# Fitting a minibinder to a general stress protein

A tryptophan stands out on a helical stretch of the target, General stress protein FMN-binding split barrel domain-containing protein. Together with neighbouring strands and loops, that stretch forms the site for a 73-residue minibinder.

Target sequence: MDSINQQQPEKNHEDLQGQSAGQKIKALAEKADTCFFCTRITTGLPLKVRPMAVREVDEQGNFWFLSAADSHKNADIATDRLVHLLFQGSTHSDFLSVAGIATISKDPEKIKALWNPILKTWFTEGIDDPRITVIQVATKEGYYWDNKHGNAIAFVKTLAGAATGITLDDSIEGKLRV

Starting binder sequence: STPEERNRRLVEEVQDKMIEARREARRRGLSKAELRAKAEAVLEAYAPRLTPEMYEELKAFIEELVRLYFYEV

In silico complex, binder last:
């Protein structure tokens, strides 16, 4: 009777929604700073993938990038707005997978806000380069793999563990829905 | 022009030379270490003309240039 309506909490599993999902996405994305940006999600195989640096992530887990207007990713988004962003924030943990809807614009105020001199590496005319576009990814859902207490708690438990022999299982994972 | 404007232009000139070194490194398939060496050589060639603050800004720029070596826009 209640088995299909009863969710048994896993000590290593926590699904997040709304504001808490957005906050988790922001924290993991900022830890990783860069991602694999995946396009052609619905329109073809194999996926097209490239490494990109995130320019901004907000409290709702939405992302902003600067991108060249003539890039393959901009062409892909013009025909398939679904994208995936894949992050790894540490050697064996802090993974994030998010799916979202991409929108391309040329808003000069957003370009100015996201601009950094390093981007002249790709935009040779600087902030006025006509190839500059803004990609916003409005995040919809994802999944994360993390450590719930970090290394500081593991260190403390190691000291106490020498006295008690207890090992803390610190892993946690779950679905994200924004 | 003001000294602040001249210093900004000089920093930008050095950044542009480092960016060109990175673009050449990508064309030739050089390593991150080889890019770092080239960018540092550019920095040291300009060092007598730089304030300590400009020098540190350009060192930070080299680190970012190397970190983003494989990244796209």
């Amino acid at each position: 009777m209640d088995s299909i309506n009863q969710q048994q909490p896993e000590k290593n599993h926590e699904d997040l929604q709304g504001q808490s999902a957005g906050q988790k996405i922001k924290a993991l994305a900022e830890k990783a700073d860069t991602c694999f940006f995946c396009t052609r999600i619905t329109t073809g195989l194999p996926l097209k993938v490239r490494p990109m640096a995130v320019r901004e992530v907000d409290e709702q887990g939405n992302f902003w990038f600067l991108s060249a207007a003539d890039s393959h990713k901009n062409a892909d988004i013009a025909t398939d707005r679904l994208v995936h962003l894949l992050f790894q924030g540490s050697t064996h943990s802090d993974f994030l997978s998010v799916a979202g809807i991409a929108t391309i614009s040329k808003d000069p105020e957003k370009i100015k806000a996201l601009w950094n001199p390093i981007l002249k590496t790709w935009f040779t005319e600087g902030i006025d380069d006509p190839r500059i576009t803004v990609i916003q990814v409005a995040t919809k859902e994802g999944y994360y793999w993390d450590n719930k207490h970090g290394n500081a708690i593991a260190f403390v438990k190691t000291l106490a563990g020498a006295a008690t022999g207890i090992t803390l299982d610190d892993s946690i994972e779950g679905k994200l829905r924004v | 022009s003001t000294p602040e404007e001249r210093n900004r232009r000089l920093v930008e000139e050095v950044q542009d030379k480092m960016i060109e070194a990175r673009r050449e490194a990508r064309r030739r398939g050089l390593s991150k270490a080889e890019l770092r060496a080239k960018a540092e050589a550019v920095l040291e060639a300009y060092a007598p003309r730089l304030t300590p603050e400009m020098y540190e800004e350009l060192k930070a720029f080299i680190e970012e240039l190397v970190r983003l070596y494989f990244y796209e826009v």

All structures here are computed, and each effect on binding is a judgement drawn from the modelled interface rather than a measurement.

At the start, the binder's first helix lies against target K120 and T121, and its third helix covers target P117, I118 and the tryptophan, W122. Its C-terminal tail reaches target P51, K73 and F123. Each trial mutates the reference, meaning the best design so far, and mutations carry forward only when a trial produces a new reference.

## The C-terminal tail

Q: Trial 1 places larger aromatic side chains in the tail with F70W+V73Y. What happens?

A: Predicted affinity is lower. Binder position 70 only grazes target P51, before and after. Binder Y73 keeps valine's contacts with target K73, W122 and F123 and adds R55, L66 and L119, while binder R22 meets target W122. These added contacts do not explain the decline, and neither mutation can be blamed alone.

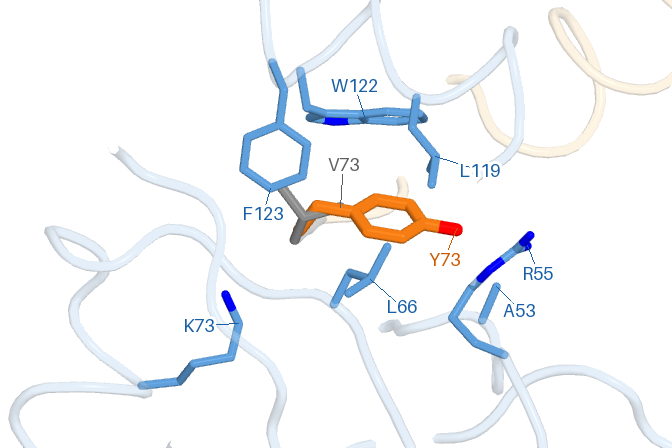
V73Y is shown with the old side chain in gray, the new one in orange, and target residues including R55, L66, W122 and F123 in blue. The close-ups each come from a single predicted structure, whose polar contacts are dashed; a bond that most other predictions lack is treated as absent in the text.

Q: In trial 2, Y71L trades an aromatic ring for a branched hydrocarbon. How does it compare?

A: Predicted affinity is about the same. Leucine still touches target T34 and P51 and exchanges M52 for A53, but the hydrogen bonds to target T34 and W122 disappear. Binder I19 also loses target T121. The tyrosine's hydrogen bonding apparently brings little net benefit.

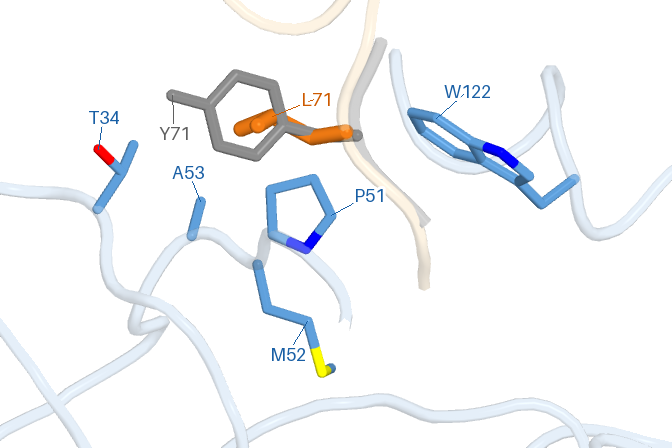
Y71L is shown beside target T34, P51, M52 and A53.

Q: What does Y71A do in trial 3?

A: It gives higher predicted affinity and becomes the reference. Alanine gives up the tyrosine's contacts with target T34, P51 and M52 but preserves the main-chain hydrogen bond to W122. Binder R67 also settles against target D33. A bulky side chain may cost more to accommodate here than its contacts repay.

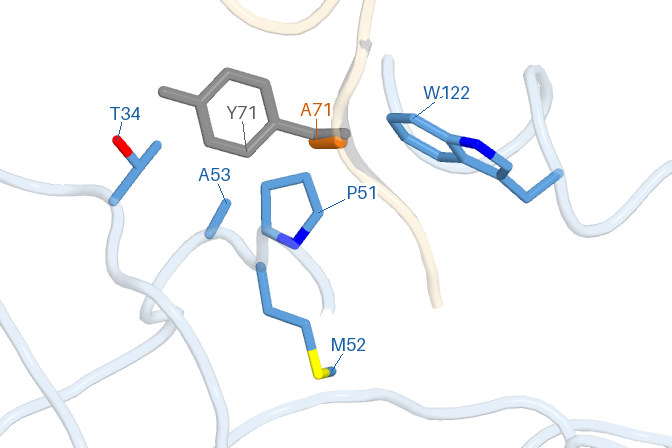
Y71A is shown with target T34, P51, M52 and W122.

## The first helix

Q: Trial 4 shortens a side chain on the first helix with I19A. What is the effect?

A: There is little change in predicted affinity. Isoleucine rests against target K120 and T121, whereas alanine reaches only T121. Binder R23 gains contact with target T121 and T124, which may compensate, while binder R67 eases away from target D33.

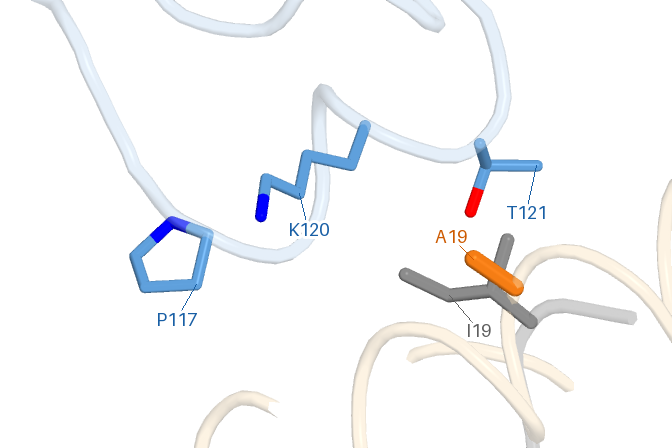
I19A is shown facing target P117, K120 and T121.

Q: Trial 5 swaps isoleucine for its isomer with I19L. How does the design fare?

A: Predicted affinity is far lower. Leucine stays against target K120 but touches I118 in place of T121. Since alanine is tolerated, an awkward fit of leucine's differently placed branch seems likelier than a need for isoleucine itself. The contacts alone do not account for so large a drop.

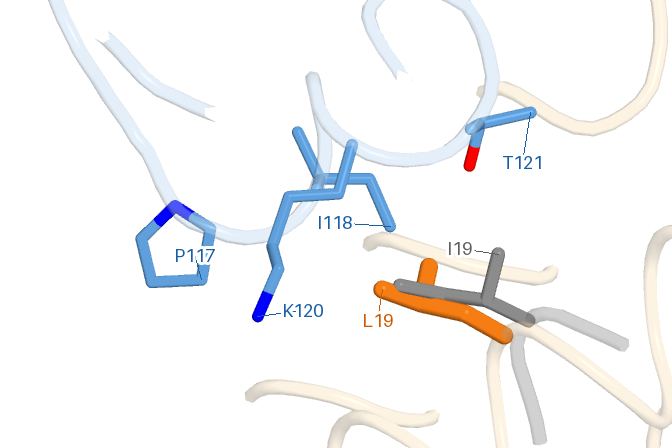
I19L is shown near target I118, K120 and T121.

Q: In trial 6, I19R+F61D puts charges on the first and third helices. What follows?

A: The pair has much lower predicted affinity. Binder R19 keeps target T121 but loses K120, and binder D61 scarcely reaches the target where phenylalanine covered P117 and I118. The salt bridge from binder D16 to target K120 also breaks, though binder E72 forms one with target K73. Replacing nonpolar cover with charge is a plausible cause, but the mutations are not tested separately.

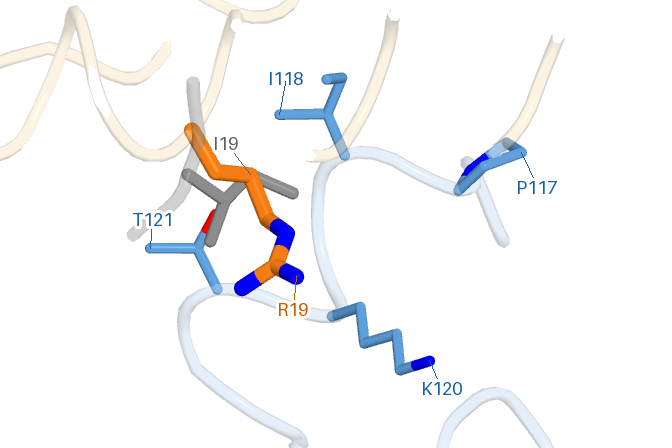
I19R is shown with target P117, I118, K120 and T121.

Q: How does the design respond to R23N in trial 7?

A: Predicted affinity holds roughly steady. Arginine donates a hydrogen bond to the backbone of target K120, while the shorter asparagine merely brushes target T121. That bond appears dispensable in this reference.

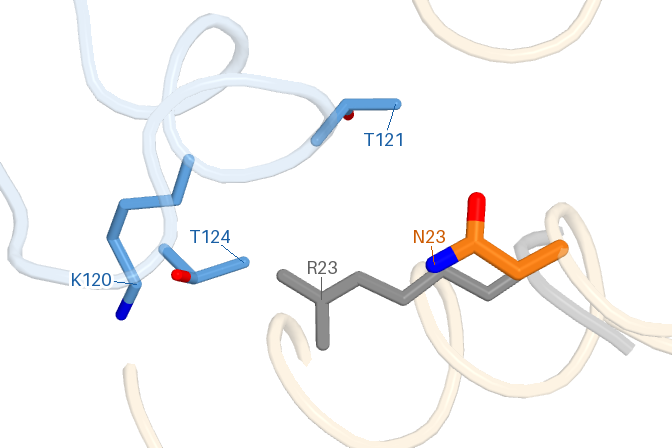
R23N is shown near target K120, T121 and T124.

## Across the first and third helices

Q: Trial 8 removes a charge from the third helix with R67M. What is the result?

A: Predicted affinity is essentially unchanged. Methionine still lies against target D33 but cannot form arginine's salt bridge with it. Surface ion pairs often contribute little because both partners must shed water, which may be the case here.

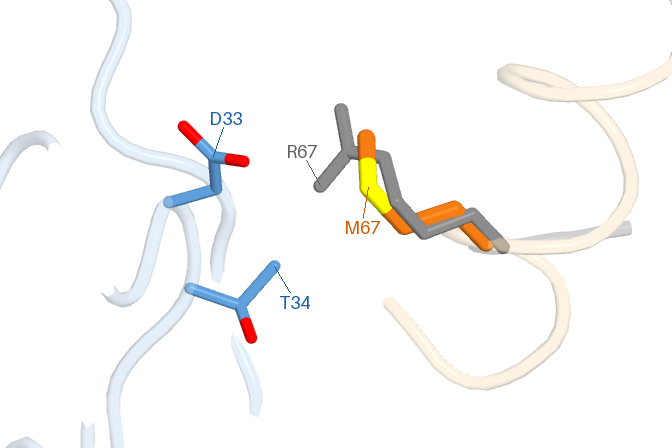
R67M is shown beside target D33 and T34.

Q: Trial 9 adds a charge at the next position with L68K. What happens?

A: The result is far lower predicted affinity. Leucine nestles against target I118 and W122. Lysine leaves them, touches target A53 and forms a salt bridge with D33, close to the positive charge of target R55. Binder V73 also loses its hydrogen bond to target K73. Lost hydrophobic contact and charge repulsion probably outweigh the gains.

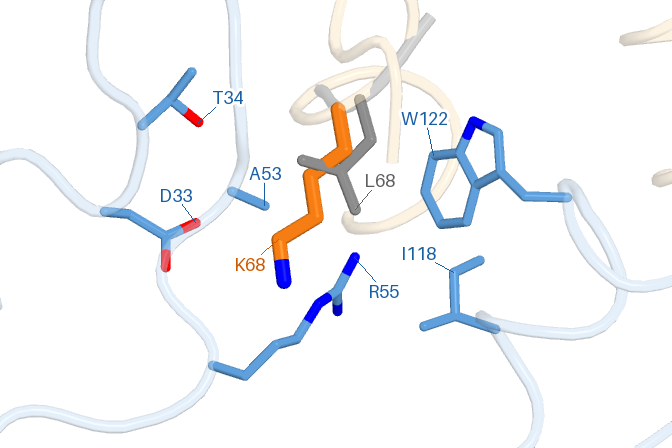
L68K is shown among target D33, R55, I118 and W122.

Q: What comes of I19P+A21V, on the first helix, in trial 10?

A: Predicted affinity comes out lower. Binder P19 retains target T121 and loses K120, while binder position 21 makes no lasting target contact in either form. Alanine at 19 loses the same contact without penalty, so helix disruption is a reasonable suspicion. Proline lacks a backbone hydrogen-bond donor and valine favors helices less than alanine does, so either could contribute.

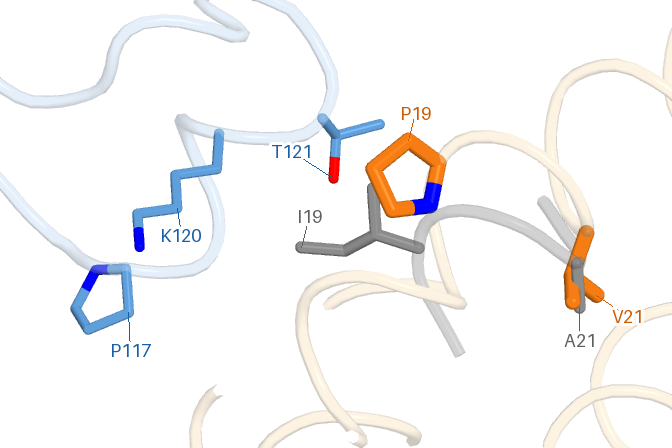
I19P+A21V is shown with target P117, K120 and T121.

## Where the third helix meets the tail

Q: Trial 11 introduces a long polar side chain with A71Q. How does it compare with the reference?

A: Its predicted affinity is lower. Alanine offers a main-chain hydrogen bond to target W122. Glutamine spreads over target T34, P51, M52, A53 and W122 and hydrogen-bonds to the backbone of M52 and A53. Confining and dehydrating a flexible amide may cost more than these contacts return.

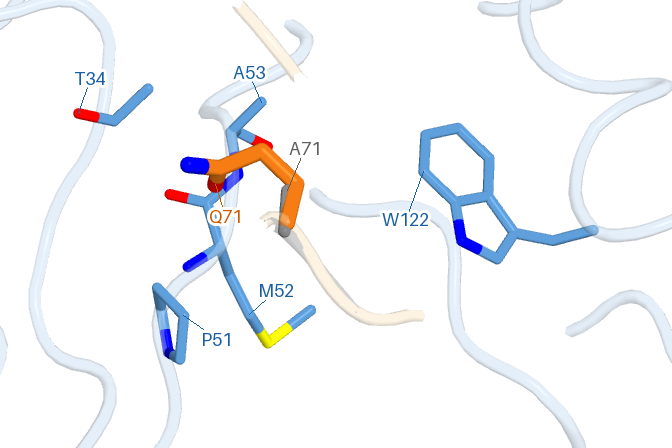
A71Q is shown among target T34, M52, A53 and W122.

Q: In trial 12, V73N makes the binder's terminal side chain polar. What is the outcome?

A: Predicted affinity stays about level. Asparagine keeps valine's contacts with target K73 and W122, loses F123, and gains hydrogen bonds with the backbone of target A53, L66 and A68. Polar gains seem to balance the nonpolar loss.

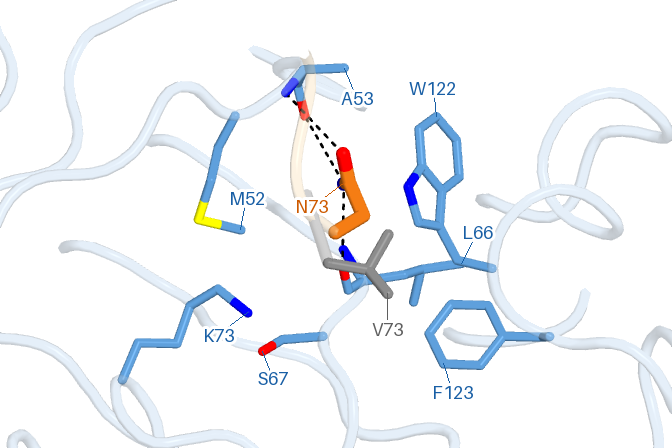
V73N is shown with target A53, L66, K73, W122 and F123.

Q: Trial 13 replaces glutamates with aromatic rings through E64F+E72F. What does this do?

A: It leaves predicted affinity much lower. Binder F64 leans on target N116 and I118, where glutamate only skimmed I118. Binder F72 keeps the contact with target R50 and the backbone hydrogen bond to P51, and now also rests on P51. The contacts do not explain the drop, though losing negative charge near target R50 and R55 might matter.

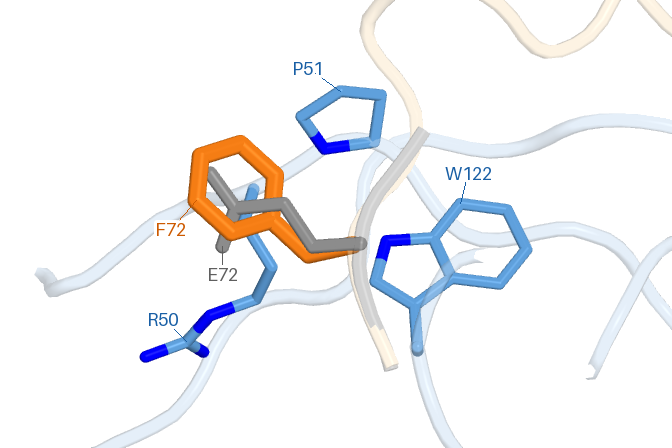
E72F is shown beside target R50, P51 and W122.

Q: What happens when trial 14 puts a ring into the tail with A71F?

A: Predicted affinity is lower than with alanine. Phenylalanine touches target T34, P51 and M52, as the original tyrosine does, and keeps the main-chain bond to W122. As with A71Q, binder R67 loses its close fit against target D33. The series suggests that small size matters more than polarity at binder position 71.

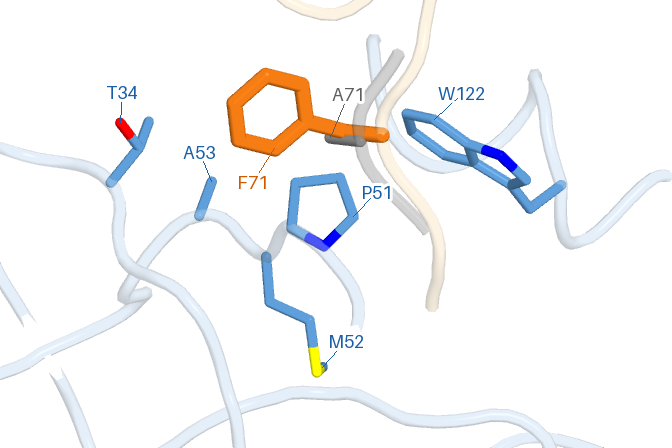
A71F is shown with target T34, P51, M52 and W122.

Q: Trial 15 combines Q15V+L68W. How does the pair fare?

A: Together they give lower predicted affinity. Binder position 15 hardly reaches target P117 either way. Binder W68 keeps target I118, adds A53 and R55 and hydrogen-bonds to D33, but loses W122. That loss echoes L68K and may be responsible, although Q15V cannot be ruled out.

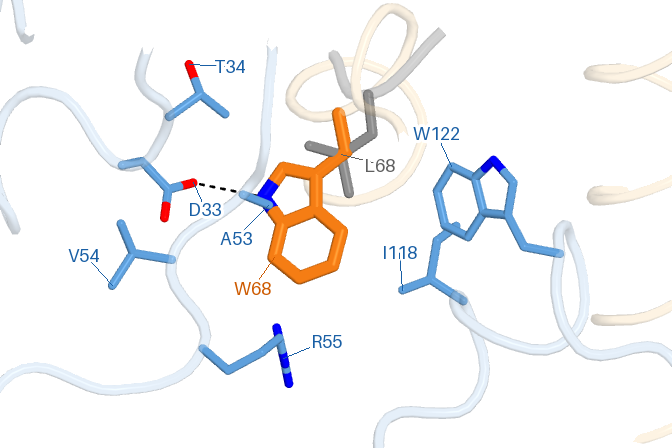
L68W is shown among target D33, A53, R55, I118 and W122.

## The face opposite the target's helix

Q: Trial 16 introduces a small hydroxyl side chain with I19S. What is the effect?

A: Predicted affinity hardly moves. Serine loses target K120 but stays against T121 and adds a main-chain hydrogen bond to it. Binder R23 gains contacts with target T121 and T124, much as with I19A. A small residue at 19 may leave room for this arginine to compensate.

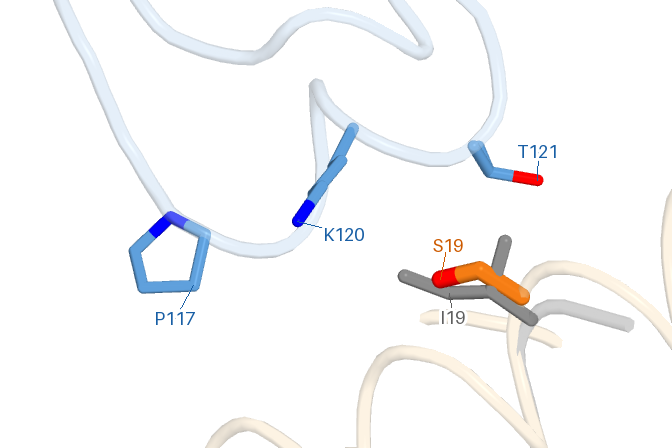
I19S is shown facing target P117, K120 and T121.

Q: In trial 17, L68I moves a side-chain branch closer to the backbone. What follows?

A: Predicted affinity is higher, and L68I joins Y71A in the reference. Isoleucine keeps leucine's contacts with target I118 and W122 while also reaching A53. Binder K32 gains a salt bridge with target D33 and binder A71 meets target M52, though binder E72 loses target R50. Unlike lysine or tryptophan, isoleucine reaches target A53 without leaving W122, which may explain its advantage.

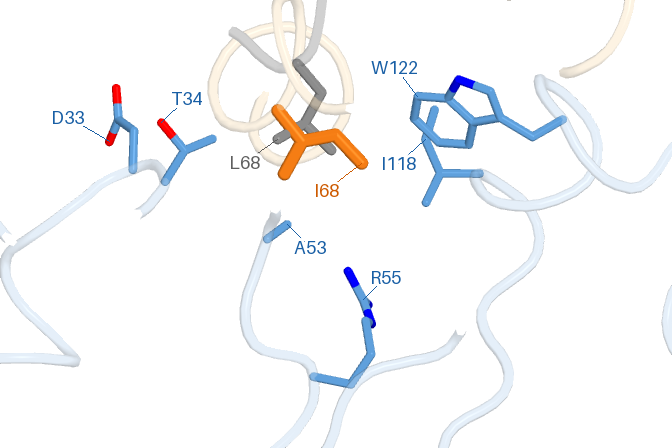
L68I is shown with target A53, I118 and W122.

Q: Trial 18 alters the first and third helices with R22M+L65A. What is the result?

A: The pair brings higher predicted affinity and becomes the reference. Where arginine touched only target T121, binder M22 also reaches I118 and W122, and binder A65 keeps leucine's contact with target I118. Binder R23 engages target K120 and T121 and binder R26 meets target W122, while binder E64 leaves target I118. The smaller alanine may make room for methionine on this nonpolar patch, but neither mutation can take the credit alone.

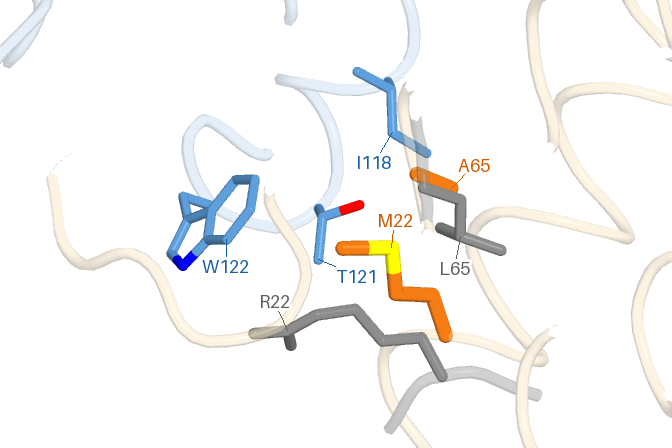
R22M+L65A is shown against target I118, T121 and W122.

## What this target wants from a binder

The best design carries R22M+L65A+L68I+Y71A. Its predicted affinity is far higher than that of the starting design, and its interface is modelled with confidence.

Final binder sequence: STPEERNRRLVEEVQDKMIEAMREARRRGLSKAELRAKAEAVLEAYAPRLTPEMYEELKAFIEEAVRIYFAEV

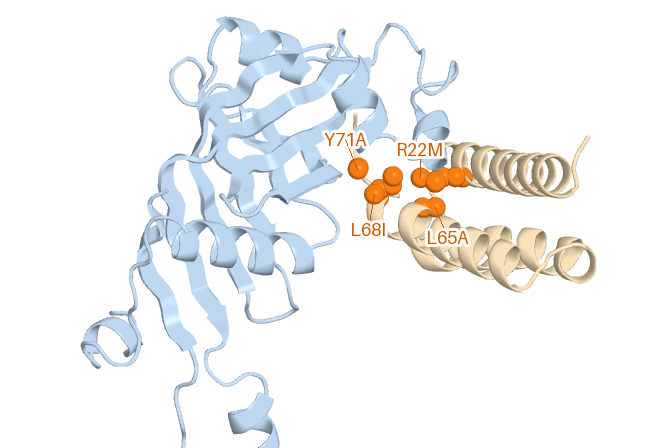
The whole final complex is shown with the target in pale blue, the binder in pale orange, and side chains that differ from the start as orange spheres.

The predictions favor well-fitted nonpolar cover over target I118, T121 and W122. Binder I68, I19 and F61 supply it, along with the M22 and A65 pair. In the tail they favor a small alanine at 71, beside a backbone that hydrogen-bonds to target P51 and K73. There is some freedom elsewhere: binder position 19 accepts alanine or serine, 23 and 73 accept asparagine, and 67 accepts methionine.

The predictions disfavor lysine at binder position 68, leucine at 19 and larger side chains at 71. Evidence from paired mutations also argues, less specifically, against charges at 19 and 61, proline at 19, tryptophan at 68, larger aromatics at 70 and 73, and phenylalanines in place of E64 and E72. Overall, they favor side chains shaped to suit the patch around target W122 over those that simply touch more of the target.